Designing a nanobody against Neisseria CapA

The target is a capsule synthesis protein CapA domain-containing protein from Neisseria, possibly just one domain of it: MNIKYSGIENRFETAILKKNGVRYGFVSFAPNLAAVKLNDYAKFKKLIRKTKQKTDIVIVMFHGGAEGKQAEHLPFDTEIFYGENRGNVVEFARLAVDSGADVVFGQGAHVTRAVELYHDRFISYSGGNFATYGISGIAPIFKIITDKQGRFVSGNIIPITQVGDKIPKIDPEKTVIERIIYLNHSDFPNGNGLDVSPGGDITRR

The starting binder is a nanobody: QVQLVETGGGLVQPGGSLRLSCTASGFTSPIEMMTWYRQAPGKQRELVAVIFTGNGRTNYTDSVRGRFTISRDNTKNMVYLQMNSLKPEDTAVYYCNVYGNDSWGQGTQVTVSS

The two are predicted to dock like this:
């Protein structure tokens, strides 16, 4: 029997699994209802805190923000897309970390966005257009290593490209790495806490 | 019309040095990041070094860090790559570019062999 949320406000999904003695908590926020749930800061903070209390490492995944090429820069404000409120993804991700999230992965913009290190935790604001059949694009796969307390240790970007209806493949030209390097500089002029090398290695700055 | 002209390549022995130059012209948008790439025989073009025009910050791929230095002349839209302690694996055609530009210059050949 599927566990169903009794209303729009209960559409958050959580999962807990244990691997090699570590309890992982996964919290995801459903698409399209994120705008309503992004207005309910008390509820998402409470859900993340509750998950952290039961686990060692909490991973938050969210869908939010405006879409398309014009949305690759972080506005640091509420995003509107065709008249719809798509939330303030920077504020959401940072509050998720403050509530106990150890890694935050965003999506929904269909373009790659910057990353940051906030209070020792890794945040990706959008992974771009990955594995969508019939749509060309670039996307990163993030490989993130944390310590047992969830603090960021290191990471790597596997650059992916997809042309039309072909399957995604590793991009030998690493276009998405160059884009992330640029967007980190452009959107975080005072620094984002991370260094992303041309080779795709992510280190603390 | 956008033009990227790379110069300064040549044949050197391992341990030698070369200084590459690149002139970037014909850009109508502000240049925010300038780059060097290289393409070794049988490989795809790879990003080697970046420099930001606003604050001058640089970054390098690990295989060249500490040996190569990217720099620029803001007044002339020129970018340079000083290559020291050259190794046979640095043999490649070297290209400069500007972030956001889809076209390429002819490149300049660097060959490191004993």
């Amino acid at each position: 029997m599927n566990i169903k949320y009794s209303g729009i406000e209960n559409r958050f999904e959580t999962a807990i699994l244990k691997k090699n003695g570590v309890r992982y908590g996964f919290v995801s926020f459903a698409p399209n209802l994120a705008a309503v749930k992004l207005n309910d800061y008390a509820k998402f903070k409470k859900l993340i805190r509750k998950t952290k209390q039961k686990t060692d490492i909490v991973i938050v995944m969210f869908h939010g923000g405006a879409e398309g090429k014009q949305a690759e820069h972080l506005p640091f404000d509420t995003e509107i897309f065709y008249g719809e409120n798509r939330g303030n993804v920077v504020e959401f991700a940072r509050l998720a970390v403050d509530s106990g999230a150890d890694v935050v992965f965003g999506q929904g913009a269909h373009v790659t966005r910057a990353v940051e290190l906030y209070h020792d935790r890794f945040i990706s604001y959008s992974g771009g257009n990955f594995a969508t059949y019939g749509i060309s694009g670039i996307a990163p796969i993030f490989k993130i290593i944390t310590d047992k307390q969830g603090r960021f240790v290191s990471g790597n970007i596997i650059p992916i490209t997809q042309v039309g209806d072909k399957i995604p493949k590793i991009d030998p030209e690493k276009t998405v790495i160059e884009r992330i390097i640029y967007l980190n500089h452009s959107d975080f002029p005072n620094g984002n806490g991370l260094d992303v090398s041309p080779g795709g290695d992510i280190t603390r700055r | 019309q956008v033009q990227l002209v790379e110069t300064g390549g040549g044949l050197v022995q391992p341990g030698g040095s070369l200084r590459l130059s690149c002139t970037a012209s014909g850009f109508t948008s502000p240049i925010e990041m300038m780059t060097w790439y290289r393409q070794a025989p049988g490989k795809q073009r790879e990003l080697v070094a970046v420099i930001f025009t606003g604050n001058g910050r640089t970054n390098y791929t690990d295989s060249v860090r500490g040996r190569f230095t990217i720099s620029r002349d803001n007044t002339k839209n020129m970018v340079y790559l000083q290559m020291n302690s050259l190794k046979p694996e640095d043999t490649a055609v070297y290209y400069c570019n500007v972030y956001g530009n889809d076209s390429w210059g002819q490149g300049t050949q660097v060959t490191v062999s004993s």

The site includes a helical face of the target bearing Glu178, Arg179, Ile181, Tyr182 and His185. Around it lie strand residues Asp195, Val196, Ser197 and Asp201, and loop residues Pro172, Glu173, Pro198 and Gly199. The nanobody meets this surface with its three binding loops, CDR1 to CDR3, and part of its framework. Residues are numbered sequentially along each chain, not by an antibody scheme.

All structures and outcomes here are computed, and none has been measured. Each round makes substitutions in the nanobody and compares the result with the parent, the best design up to that point.

1. What does Asn55→His do in CDR2? The variant is predicted to bind more weakly, so the parent stays. Asn55 only grazes the target's His185, and the new histidine makes no lasting contact with the target. Its bulkier ring may be harder to position beside His185, though so faint a lost contact is not a full explanation.

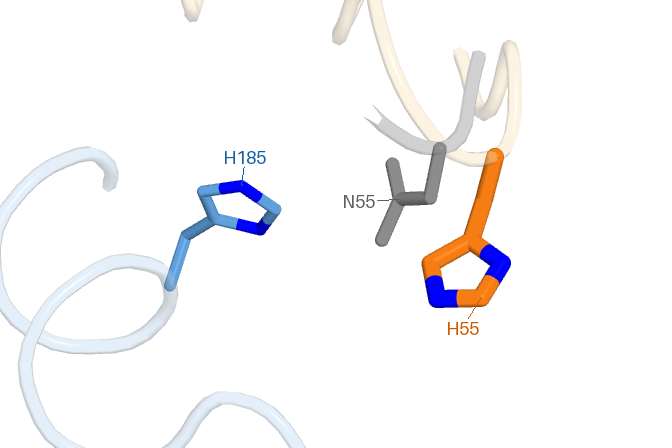
Asn55→His is shown near His185, with the old side chain in gray, the new one in orange and the target in blue. Each close-up shows one of several predicted models, with close polar atoms joined by dashes; the description keeps to bonds found in a majority of the models.

2. How does Arg57→Val/Thr58→Ser, also in CDR2, compare? This pair is predicted to bind more tightly and becomes the parent. Arg57 sits close to the target's Arg205, one positive charge beside another, and the neutral valine probably relieves that repulsion. Val57 holds no contact of its own, nor does either side chain at position 58. The binder's Phe52 also gains contact with the target's Tyr182. Charge relief is a plausible reading, but the substitutions arrive together and neither can take the credit alone.

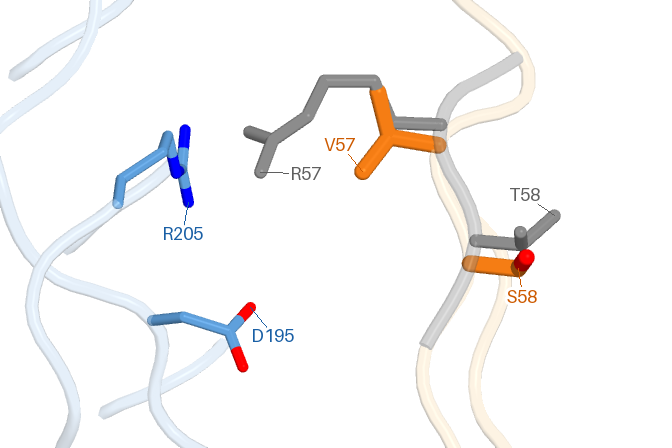
Arg57→Val/Thr58→Ser is shown with the target's Asp195 and Arg205.

3. What follows from Glu32→Ile/Tyr99→Gln, in CDR1 and CDR3? Predicted binding is far weaker, and the pair is dropped. In the parent, Glu32 lies against the target's Tyr182 and hydrogen-bonds to it, while Tyr99 rests on Glu178, Arg179 and Tyr182. Isoleucine cannot make that hydrogen bond, and glutamine lacks the broad face of an aromatic ring. Either loss could matter, but the variant cannot be placed reliably on the target, so its contacts are unknown.

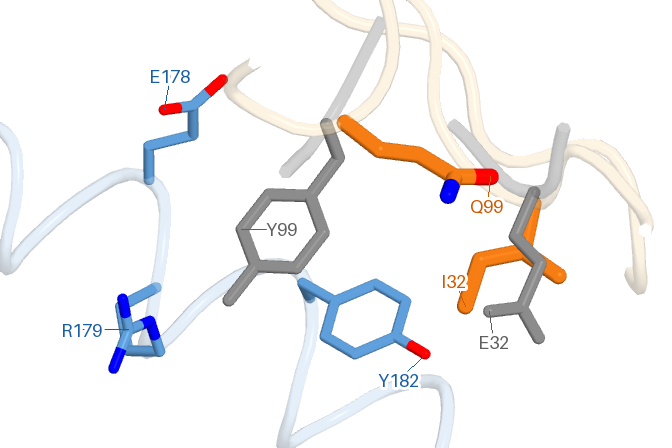
Glu32→Ile/Tyr99→Gln is laid onto the parent's pose beside the target's Glu178, Arg179 and Tyr182.

4. Where does Phe52→Ile/Tyr99→Gly, in CDR2 and CDR3, lead? It leads to much weaker predicted binding, and the parent is kept. Phe52 covers the target's Ile181, Tyr182 and His185, whereas isoleucine reaches only His185. Glycine, having no side chain, loses Arg179 and merely brushes Glu178 and Tyr182. The binder's Val50 picks up the target's Pro198, but that seems a poor return for uncovering so much of the helix.

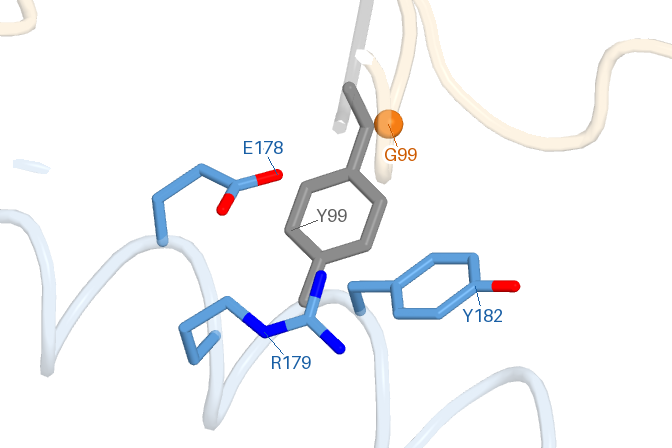
The Tyr99→Gly substitution is shown with the target's Glu178, Arg179 and Tyr182.

5. And what of Phe52→Trp/Tyr99→Trp at the same positions? This variant is predicted to bind far more weakly and is set aside. Both side chains stay aromatic, yet no dependable model of the complex emerges. Tryptophan's fused rings may not fit where the smaller rings lie against the target helix. The trouble could be at either position or both.

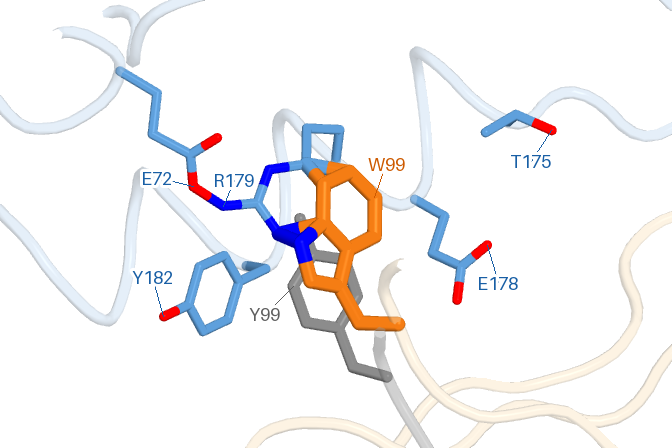
The Tyr99→Trp substitution is shown with the target's Glu72, Thr175, Glu178, Arg179 and Tyr182.

6. What happens with Phe52→Gln alone? The prediction is for much weaker binding, so Phe52 stays. The variant's position on the target is uncertain, but this time a single substitution is responsible. The target's Ile181, Tyr182 and His185 offer an aliphatic side chain and aromatic rings, natural partners for phenylalanine. A flexible, polar glutamine probably covers them poorly, and burying its amide would cost it hydrogen bonds to water.

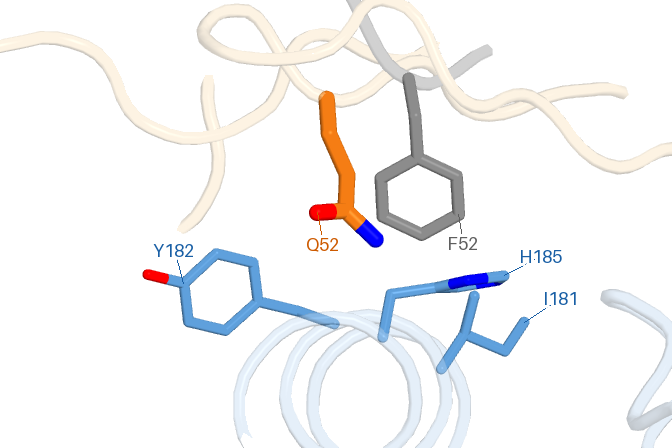
Phe52→Gln is shown with the target's Ile181, Tyr182 and His185.

7. How does Asn55→Asp fare in CDR2? It is predicted to bind more tightly and is carried forward in the new parent. Asparagine's glancing contact with the target's His185 becomes a hydrogen bond. Aspartate is almost the same size and shape, but its negatively charged carboxylate is a strong acceptor for a histidine NH. The gain therefore seems to come from better chemistry at the same reach.

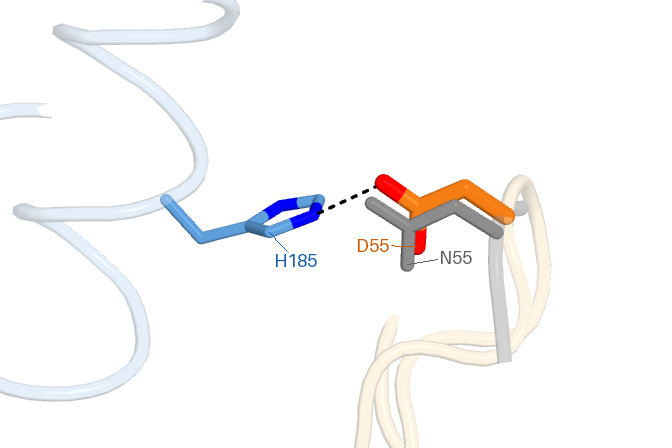
Asn55→Asp is shown beside the target's His185.

8. What is the effect of Tyr99→Leu in CDR3? The design is expected to bind more weakly, and tyrosine is retained. Leucine still lies against the target's Glu178 and Tyr182 but loses Arg179. A tyrosine ring extends farther and offers a flat surface for an arginine side chain to rest on. Hydrophobic character alone appears to do only part of the job here.

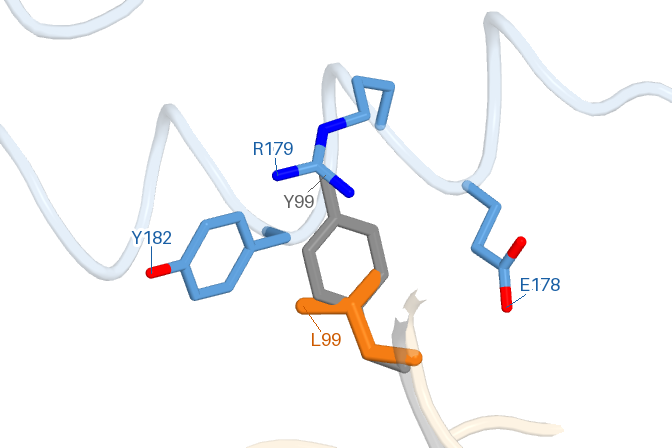
Tyr99→Leu is shown with the target's Glu178, Arg179 and Tyr182.

9. What comes of Asp55→Gln in CDR2? Weaker binding is predicted, which leaves Asp55 in place. The hydrogen bond to the target's His185 fades to a passing touch. Glutamine can form hydrogen bonds in principle, but it is neutral and longer by a carbon. Together with the asparagine and histidine results, this suggests that a short, charged acceptor suits the position better than polarity in general.

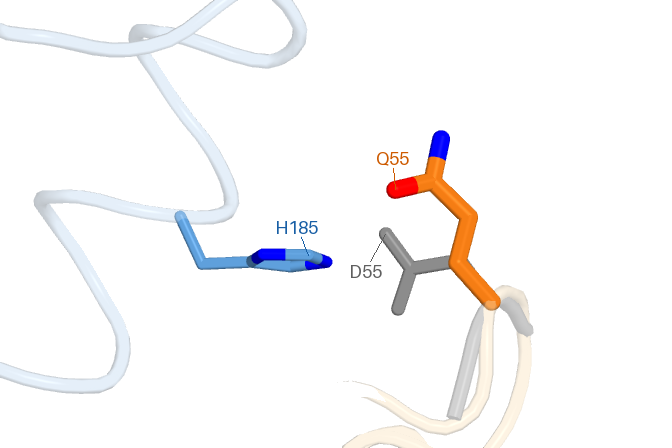
Asp55→Gln is shown beside the target's His185.

10. How does the CDR2 pair Phe52→Asn/Asp55→Gly turn out? It is predicted to bind far more weakly and is not kept. The substitutions remove both the ring that covers the target's Ile181, Tyr182 and His185 and the carboxylate that bonds to His185. That histidine is thus deprived of its partners in the parent, which may explain why no reliable arrangement is found. The share of each substitution is unknown.

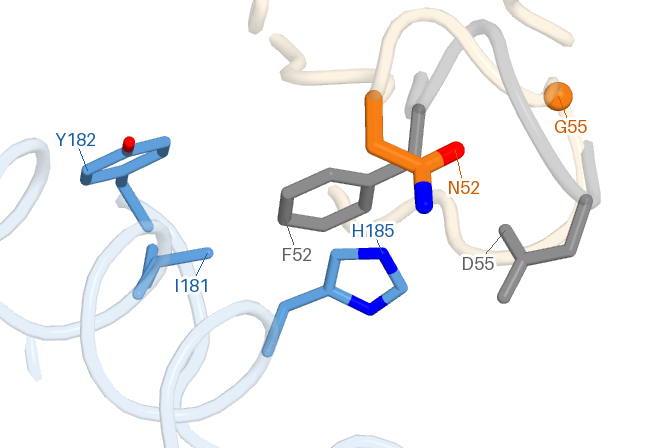
Phe52→Asn/Asp55→Gly is shown with the target's Ile181, Tyr182 and His185.

11. What about Phe52→Val/Asn59→Asp, in the same loop? Modelled binding is much weaker, so the parent stands. Its Asn59 hydrogen-bonds to the target's Asp195 and the backbone of Val196, and sits against Pro198. Aspartate would give up the amide's hydrogen-bond donor and bring a negative charge near Asp195, while valine is much smaller than the ring it replaces. Both are plausible costs, but they cannot be separated, and the variant's placement is too doubtful to show either.

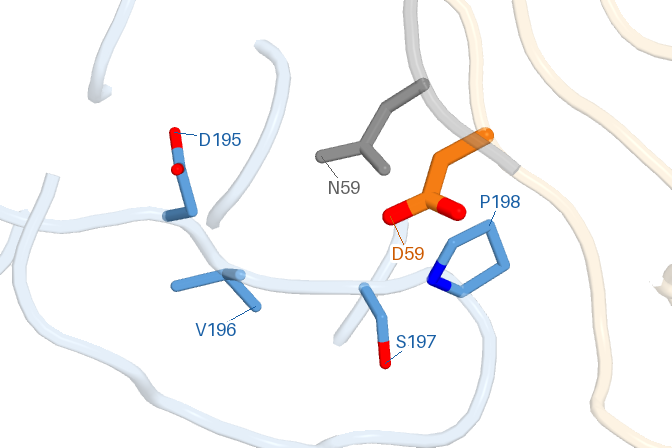
The Asn59→Asp substitution is shown with the target's Asp195, Val196, Ser197 and Pro198.

12. Where does Met33→His/Phe52→Asn, in CDR1 and CDR2, leave the design? It is predicted to bind much more weakly and is discarded. In the parent, the flexible Met33 fits against the target's Glu178 and Tyr182, and a rigid, more polar histidine may do so less well. However, the loss of the Phe52 ring could account for the result by itself. With no trustworthy structure of the complex, this round says little about position 33.

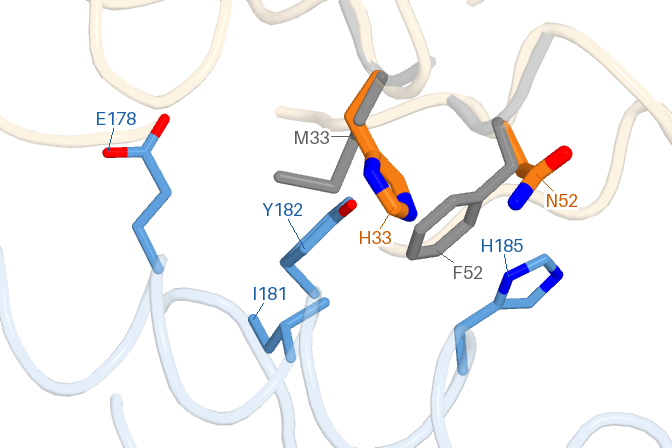
Met33→His/Phe52→Asn is laid onto the parent's pose beside the target's Glu178, Ile181, Tyr182 and His185.

13. What does Thr35→His bring to CDR1? The result is weaker predicted binding, and Thr35 remains. Threonine hardly reaches the target's Glu178, whereas histidine presses against it and forms a hydrogen bond, so the contacts do not explain the outcome. One possibility is crowding, since the binder's Met33, Tyr37, Leu47 and Tyr99 already surround that glutamate. An added hydrogen bond need not improve the interface as a whole.

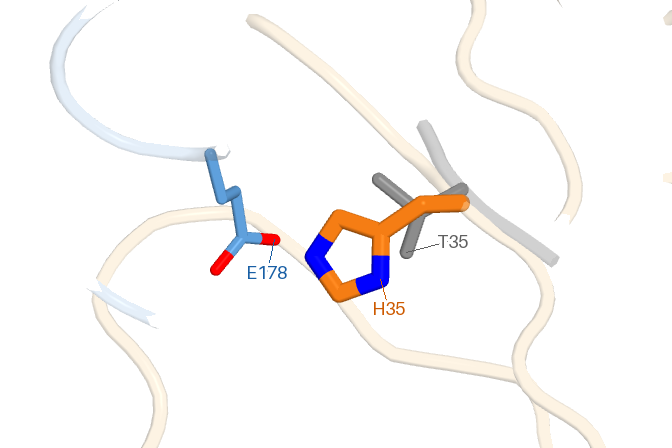
Thr35→His is shown beside the target's Glu178.

14. How does Phe52→Ile behave on its own? It is predicted to bind far more weakly, and the parent is unchanged. As in round 4, isoleucine keeps the target's His185 but loses Ile181 and Tyr182. The binder's Val50 and Thr61 gain contact with the target's Pro198, without making up the difference. Since isoleucine is also hydrophobic, the breadth and flat shape of phenylalanine are probably what matter.

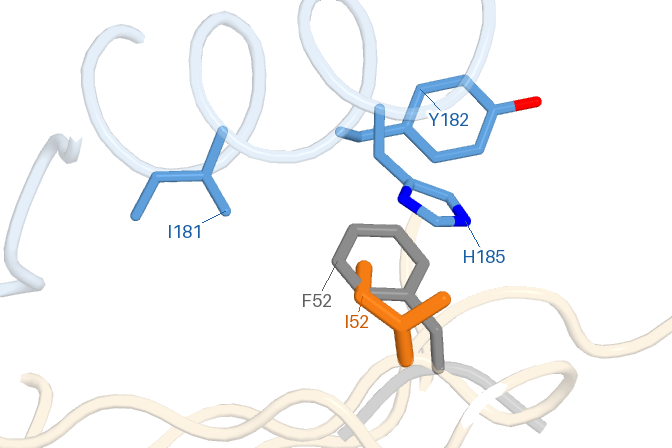
Phe52→Ile is shown with the target's Ile181, Tyr182 and His185.

15. What follows from Thr35→Tyr in CDR1? Much weaker binding is predicted, so the substitution is dropped. The new ring lies against the target's Glu178, while the binder's Tyr37 gains contact with the target's Glu173 and a hydrogen bond to its backbone. Again, added contacts do not account for the result. Tyrosine is larger than histidine and fares worse, which fits the idea of limited room at this position.

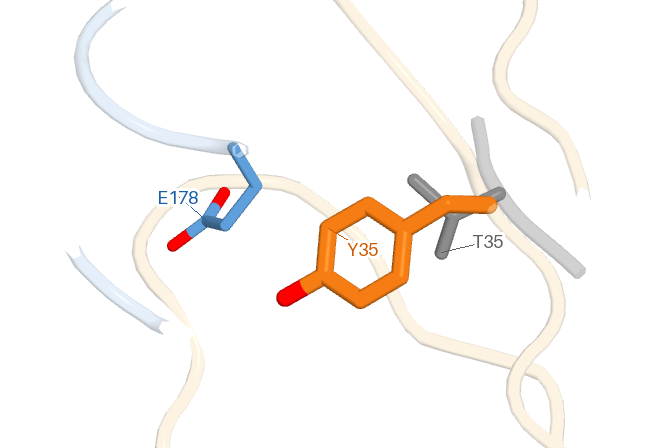
Thr35→Tyr is shown beside the target's Glu178.

16. What is the result of Phe52→Pro/Asn59→Tyr in CDR2? The pair is predicted to bind far more weakly and is not adopted. Proline removes the ring from the target helix and constrains the binder's backbone. Tyrosine replaces the compact amide that bonds to the target's Asp195 and Val196 with a much bulkier group. The complex cannot be modelled with confidence, and the effect cannot be assigned to either substitution.

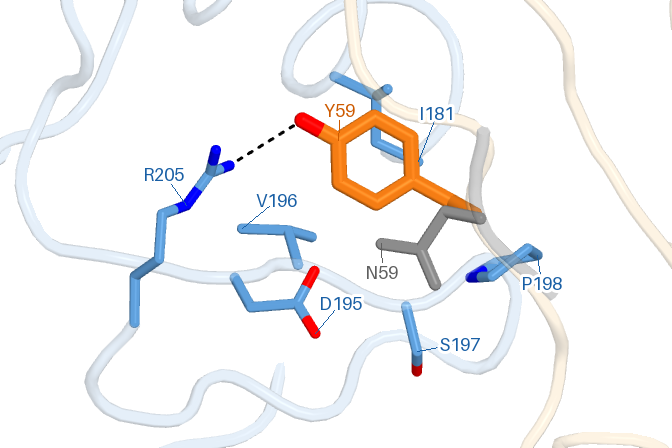
The Asn59→Tyr substitution is shown with the target's Ile181, Asp195, Val196, Ser197, Pro198 and Arg205.

The best design is the one from round 7, carrying Asn55→Asp/Arg57→Val/Thr58→Ser. It is predicted to bind much more tightly than the starting nanobody, and its interface is modelled with moderate confidence.

Its sequence is: QVQLVETGGGLVQPGGSLRLSCTASGFTSPIEMMTWYRQAPGKQRELVAVIFTGDGVSNYTDSVRGRFTISRDNTKNMVYLQMNSLKPEDTAVYYCNVYGNDSWGQGTQVTVSS

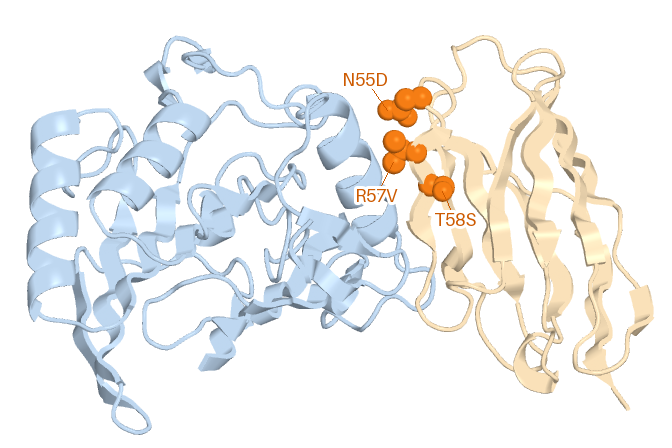
The final complex is shown with the target in pale blue, the binder in pale orange and the side chains that differ from the start as orange spheres.

What does this target want from a binder? The predictions favor aromatic rings on its helical face: the binder's Phe52 across Ile181, Tyr182 and His185, and Tyr99 across Glu178, Arg179 and Tyr182. They also favor a short, acidic side chain at binder position 55 to hydrogen-bond with His185, and probably no positive charge at position 57, near the target's Arg205.

Other modelled contacts support these, though none is tested alone. The binder's Glu32 and Met33 meet the target's Tyr182, and its Asn59 amide bonds to Asp195 and the Val196 backbone. From the framework, Tyr37 hydrogen-bonds to the target's Glu178, Leu47 rests on Glu178 and Pro198, Gln44 touches Pro172, and Arg45 forms a salt bridge with Glu173. The binder's Asp62 remains near the target's Asp201, a possible repulsion that no round explores.

The predictions argue against giving up the ring at binder position 52 or 99, putting tryptophan at both, or placing a larger neutral side chain at 55. At position 35 they favor the small threonine over bulky rings, even when those rings make more contact with the target.